Nanobody design against a HEAT repeat domain-containing protein

Target, a HEAT repeat domain-containing protein from Pseudomonadota: MRSRNAVDAEGGFLVLQRIASNRVAELLAEFETETDEGVRCWLLELIGEARSPAGFDLFCEQFAVGRESLRNWGIRGLQLLATPEARSFLYERGLPRTPA

Starting nanobody, numbered sequentially along the chain: EVQLLESGGGLVQAGDSLRLSCAASGRTFSIYAIGWFRQAPGKEREFVAAIYWYSGRTYYADSVKGRFTISRDNAKNTVYLQMNSLKPEDTAIYYCAANTRVSALDPSDESQYDYWGQGTQVTVSS

All structures and effects on binding described here were computed predictions, not measurements.

Step 1. Tyr52Asn in CDR2 and Asn99Thr in CDR3 together gave higher predicted affinity than the starting nanobody. Asn52 lay against target Asp57, as the tyrosine had, and position 99 had no consistent target contact before or after. Elsewhere, binder Arg57 gained a salt bridge to target Glu85, and binder Tyr59 a hydrogen bond to target Asp57. These may have helped, but neither mutation could be credited alone. Both were carried into the working design.

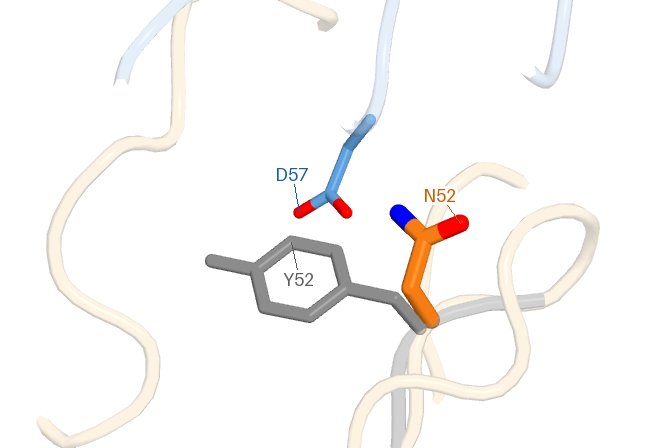
Tyr52Asn beside target Asp57, with the old side chain in gray, the new one in orange and target residues in blue. Dashes in these pictures mark polar contacts in a single prediction; the text follows the consensus of the predictions, so the two can differ.

Step 2. Ser103Ala in CDR3 made predicted affinity much lower. The serine had rested against target Leu28 and Ala29 and hydrogen-bonded to target Glu32 through both backbone and side chain. With alanine, the nanobody could not be placed reliably on the target. Since only a hydroxyl was removed, its bond to the carboxylate was probably an anchor.

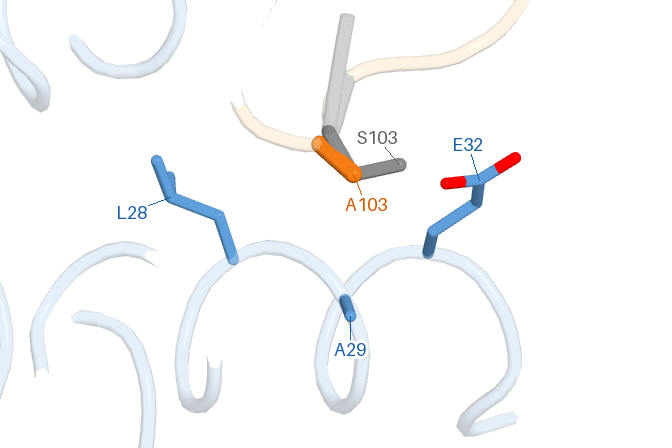
Ser103Ala with target Leu28, Ala29 and Glu32.

Step 3. With Val102Pro and Leu105Trp, both in CDR3, the nanobody was expected to be a weaker binder. Proline retained the valine's contacts with target Glu32 and Leu58 but lost its backbone hydrogen bond to Glu32. Tryptophan gave up the leucine's contacts with target Ala25, Leu28 and Ala54 and only grazed Asp57, perhaps being too bulky for that patch. Binder Tyr32 also lost its hydrogen bond to the target Leu58 backbone.

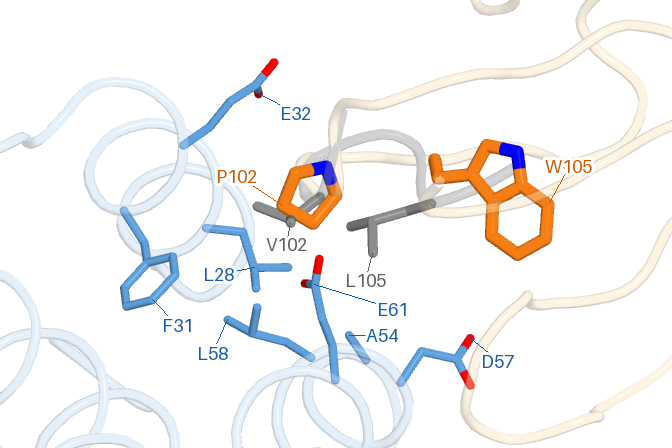
Val102Pro and Leu105Trp with target Leu28, Phe31, Glu32, Ala54, Asp57, Leu58 and Glu61.

Step 4. Val102Pro alone also gave lower predicted affinity. Proline again touched target Glu32 and Leu58, but it has no amide hydrogen to donate, and the missing backbone bond to Glu32 was the likely cost. Binder Tyr32 gained contact with Leu58. At target Asp57, binder Asn52 gained a hydrogen bond, Tyr59 lost one and Ser55 lost its packing.

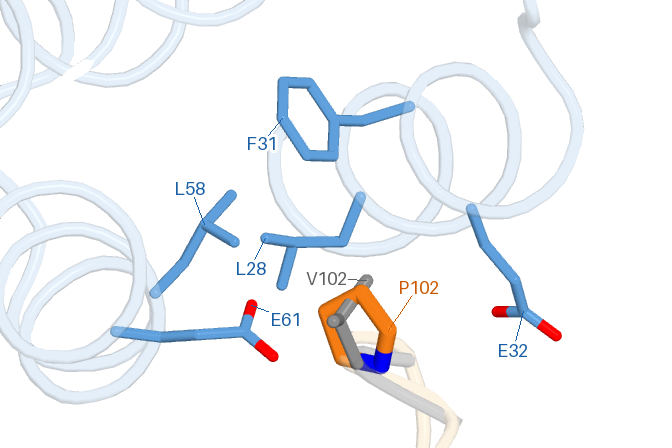
Val102Pro with target Leu28, Phe31, Glu32, Leu58 and Glu61.

Step 5. Ser103Pro was expected to be a much weaker binder. No dependable binding arrangement emerged. Proline lacks both the hydroxyl and the amide hydrogen with which serine could engage target Glu32, and its ring may also have constrained the loop.

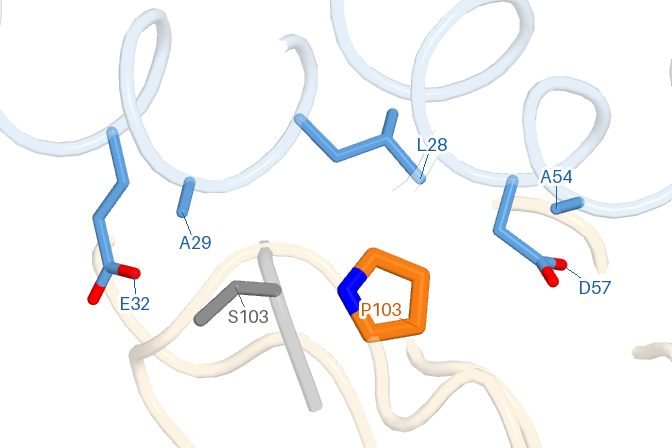
Ser103Pro with target Leu28, Ala29, Glu32, Ala54 and Asp57.

Step 6. Ser103Asn with Leu105Tyr left predicted affinity far lower. The position of the nanobody became uncertain, so new contacts could not be assigned. Asparagine can donate hydrogen bonds but may have been too long to reproduce serine's fit at target Glu32. Tyrosine put a large ring where leucine had met target Ala25, Leu28 and Ala54. Either could have been responsible.

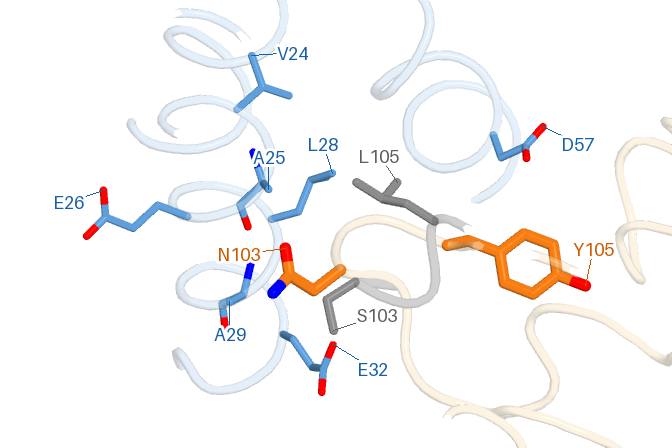
Ser103Asn and Leu105Tyr laid onto the earlier design's pose, with target Val24, Ala25, Glu26, Leu28, Ala29, Glu32 and Asp57.

Step 7. For Asn52His, predicted affinity was much higher. Asparagine had simply touched target Asp57, whereas histidine both lay against it and hydrogen-bonded to it. Binder Arg57 moved its salt bridge from target Glu85 to Asp57, binder Tyr59 lost its bond to Asp57, and binder Tyr32 gained contact with target Leu58. The compact imidazole ring plausibly suited the space beside the carboxylate. His52 entered the working design.

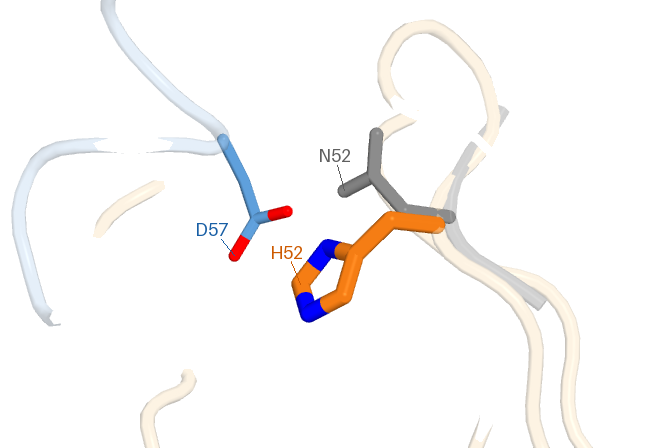
Asn52His beside target Asp57.

Step 8. The pair Ser103Tyr and Leu105Asn was expected to bind much more weakly than the working design. The complex had no trustworthy geometry. A bulky ring had replaced the small serine at target Ala29 and Glu32, and a polar amide had replaced the leucine facing nonpolar target Ala25 and Leu28. Both were plausible mismatches, and their effects could not be separated.

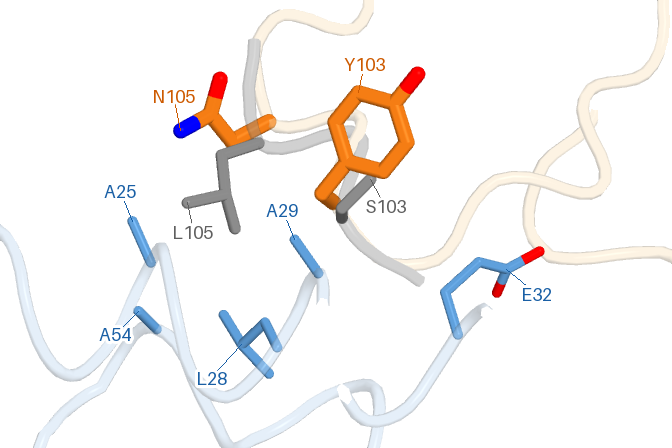
Ser103Tyr and Leu105Asn with target Ala25, Leu28, Ala29, Glu32 and Ala54.

Step 9. Tyr54Phe in CDR2 brought much lower predicted affinity. The ring stayed against target Glu61, Ala64 and Val65 but no longer reached Cys60. Binder Arg57 gained a salt bridge to target Glu85, and binder Leu105 a contact with target Ala54. The tyrosine hydroxyl had shown no hydrogen bond to the target, so the contacts did not explain so large a drop.

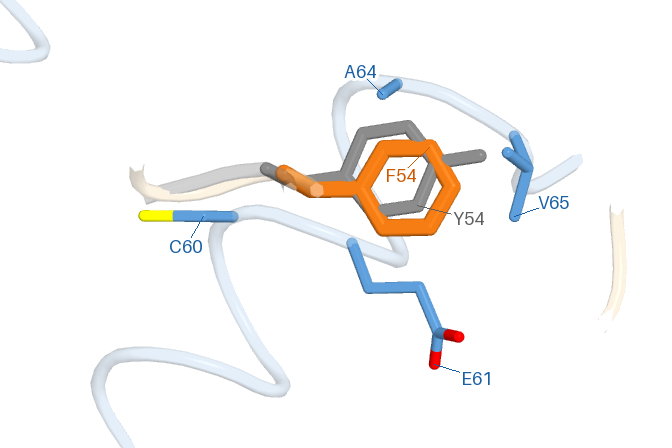
Tyr54Phe with target Cys60, Glu61, Ala64 and Val65.

Step 10. Val102Pro, now alongside His52, was expected to be a much weaker binder. As before, proline kept its contacts with target Glu32 and Leu58 and forfeited the backbone hydrogen bond to Glu32. New contacts from binder Arg57 to target Glu85 and from binder Leu105 to target Ala54 evidently did not compensate.

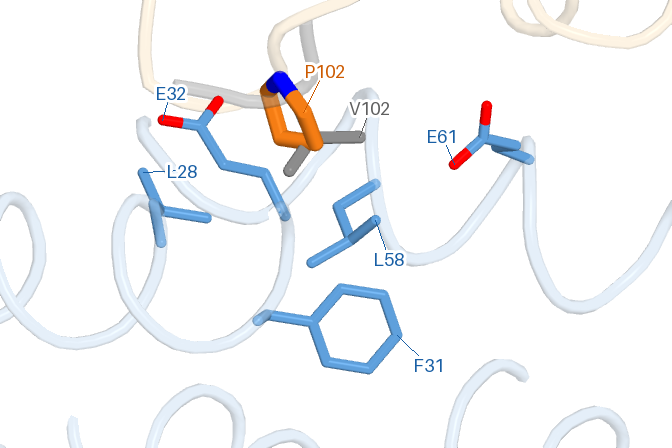
Val102Pro with target Leu28, Phe31, Glu32, Leu58 and Glu61.

Step 11. Combining Tyr32Phe in CDR1 with Tyr54Phe gave lower predicted affinity. Phe32 still met target Asp57, Leu58 and Glu61 but, lacking a hydroxyl, lost the hydrogen bond to the Leu58 backbone. Phe54 kept all the tyrosine's contacts this time, including target Cys60, and binder Leu105 gained target Ala54. Why the pair cost less than Tyr54Phe alone was unclear, though the retained Cys60 contact may have mattered.

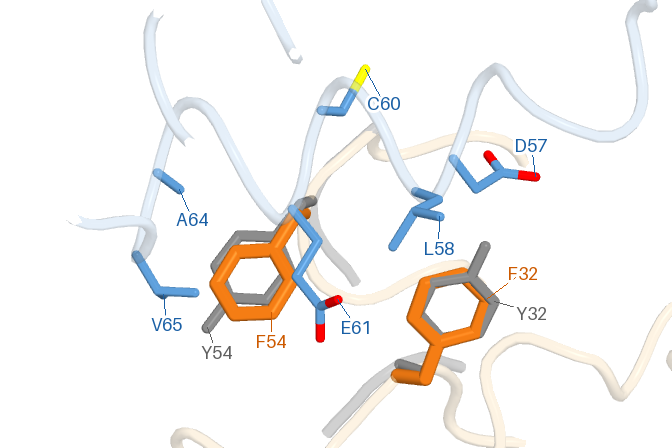
Tyr54Phe and Tyr32Phe with target Asp57, Leu58, Cys60, Glu61, Ala64 and Val65.

Step 12. Predicted affinity was far lower with Tyr32His and His52Leu. His32 hydrogen-bonded to target Glu61 but lost the tyrosine's broad contact and its bond to the Leu58 backbone. Leu52 touched target Asp57 but could not hydrogen-bond to it. Binder Val102 also lost its backbone bond to target Glu32, while binder Arg57 gained a salt bridge to Glu85. With losses in all three loops, neither mutation could be singled out.

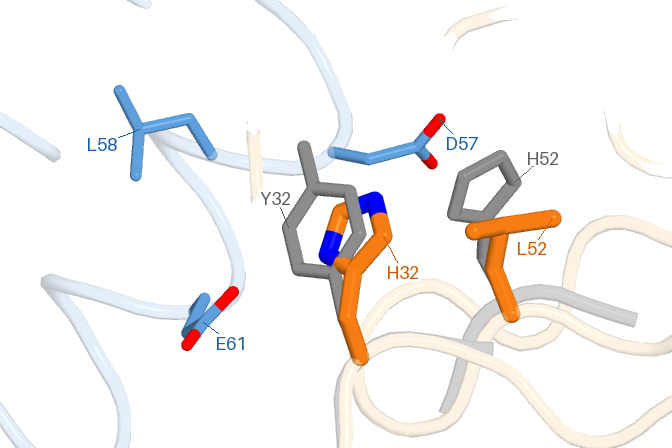
Tyr32His and His52Leu with target Asp57, Leu58 and Glu61.

Step 13. Tyr59Arg in CDR2 was expected to make a stronger binder. The tyrosine had only brushed target Asp57, and the arginine had no persistent target contact, so direct contacts did not account for the gain. Added positive charge near an acidic surface was one possible reason. Arg59 was kept in the working design.

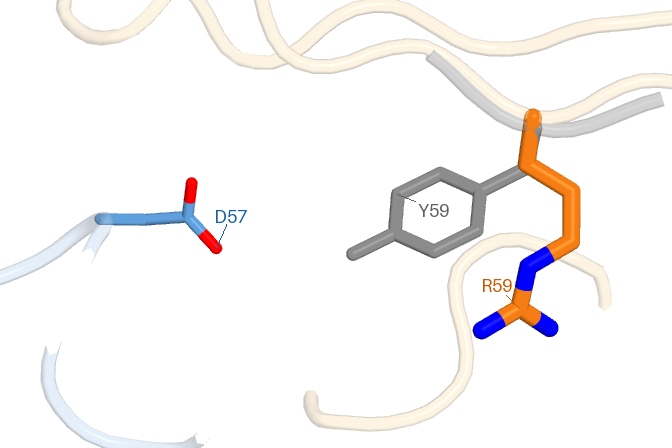
Tyr59Arg with target Asp57.

Step 14. With Val102Ala, predicted affinity was much lower. Alanine preserved the backbone hydrogen bond to target Glu32 but lost the valine's packing against Glu32 and Leu58. This complemented the proline results, where the packing stayed and the bond went, and suggested that position 102 needed both.

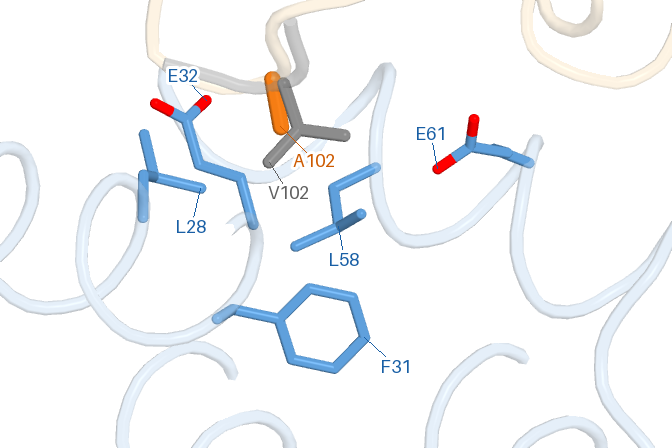
Val102Ala with target Leu28, Phe31, Glu32, Leu58 and Glu61.

Step 15. His52Arg was expected to be a weaker binder. Arginine stayed against target Asp57 and formed a salt bridge in place of the histidine's hydrogen bond, while binder Ser55 lost its packing against that aspartate. The longer side chain may have disturbed the local fit, offsetting the favorable charge pairing.

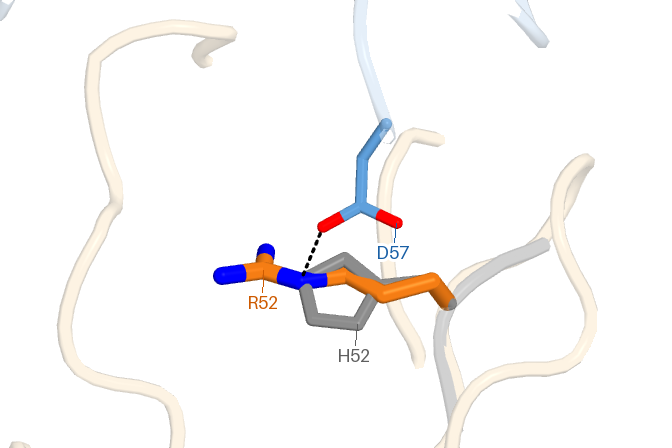
His52Arg beside target Asp57.

Step 16. Ser55Asp in CDR2 resulted in far lower predicted affinity. Serine had nestled against target Phe56, Asp57 and Cys60 and hydrogen-bonded to Asp57, whereas the variant had no reliable placement. Replacing a small donor with a carboxylate probably created repulsion with Asp57.

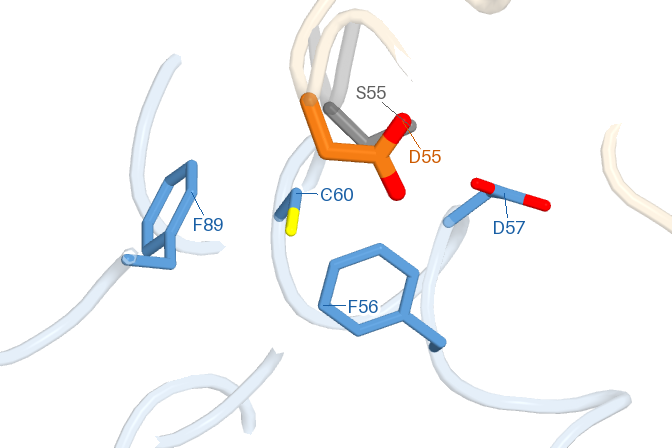
Ser55Asp laid onto the earlier design's pose, with target Phe56, Asp57, Cys60 and Phe89.

Step 17. His52Asp together with Tyr54Phe was expected to give a much weaker binder. How this variant sat on the target was uncertain. Asp52 would have put a negative charge where histidine had bonded to target Asp57, a likely source of repulsion. However, Tyr54Phe had been costly by itself in step 9, so the aspartate's share was unknown.

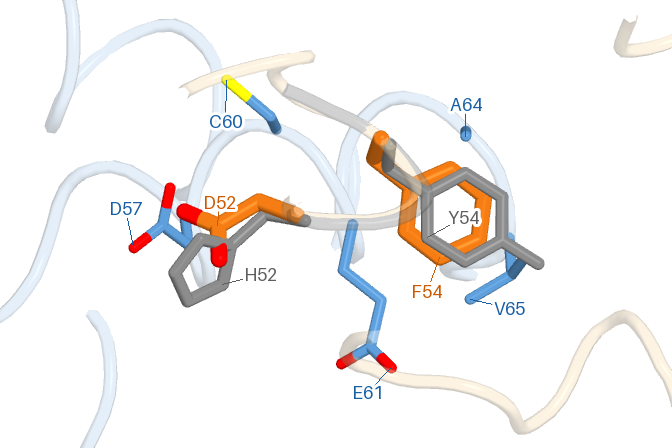
Tyr54Phe and His52Asp laid onto the earlier design's pose, with target Asp57, Cys60, Glu61, Ala64 and Val65.

Step 18. The reversion His52Asn gave lower predicted affinity. Here asparagine both touched target Asp57 and hydrogen-bonded to it, just as histidine had, so that bond alone could not explain the preference for histidine. The ring's shape or bonding geometry may have made the difference.

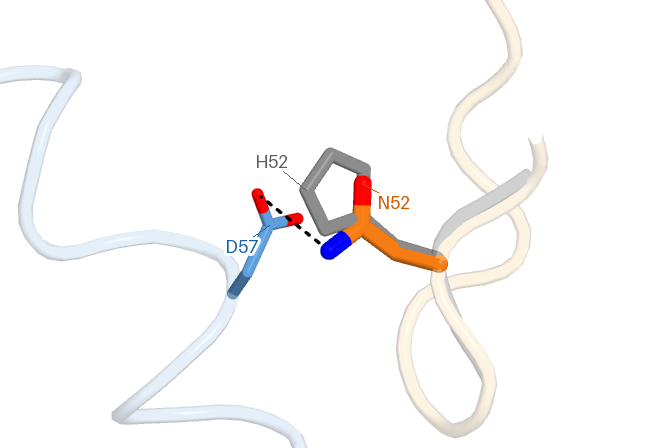
His52Asn beside target Asp57.

The best design was the one from step 13, carrying Tyr52His, Tyr59Arg and Asn99Thr relative to the start. Its interface was modelled with confidence, and its predicted affinity was much higher than that of the starting nanobody.

Final sequence: EVQLLESGGGLVQAGDSLRLSCAASGRTFSIYAIGWFRQAPGKEREFVAAIHWYSGRTRYADSVKGRFTISRDNAKNTVYLQMNSLKPEDTAIYYCAATTRVSALDPSDESQYDYWGQGTQVTVSS

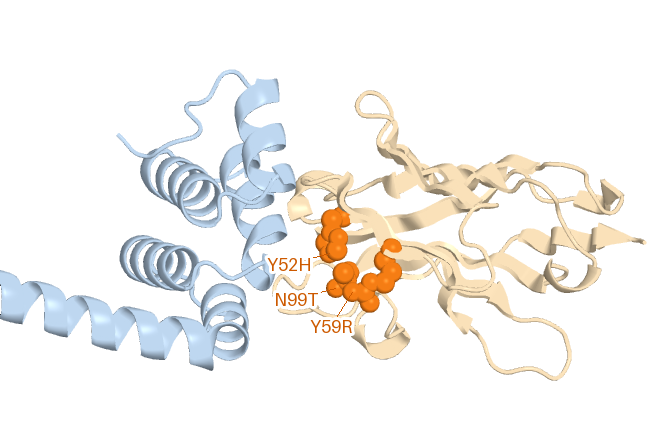
The whole final complex, with the target in pale blue, the binder in pale orange and side chains that differ from the start as orange spheres.

The predictions favored a binder that brought well-fitted hydrogen-bond donors to two acidic residues on the target's helices, Glu32 and Asp57, and covered the nonpolar surface around them. At target Glu32, they favored a small hydroxyl side chain at binder position 103 and a valine at 102, which supplied both a backbone bond and packing against target Leu58. Binder Arg101 also touched Glu32 but was never varied. Leu105 covered target Ala25 and Leu28, although its replacements were never tested alone.

At target Asp57, the preferred set was binder His52 and Ser55, supported by a salt bridge from the unvaried binder Arg57. Arginine was also favored at binder position 59, without a direct contact. Tyrosines were preferred at binder position 54, across target Cys60, Glu61, Ala64 and Val65, and at binder position 32, bonded to the target Leu58 backbone, though 32 was only changed in pairs.

The predictions argued against replacing Ser103, putting proline or alanine at 102, removing the Tyr54 hydroxyl, or placing acidic side chains next to target Asp57. Positive charge was no substitute for fit: at position 52, histidine was favored even over an arginine that formed a salt bridge.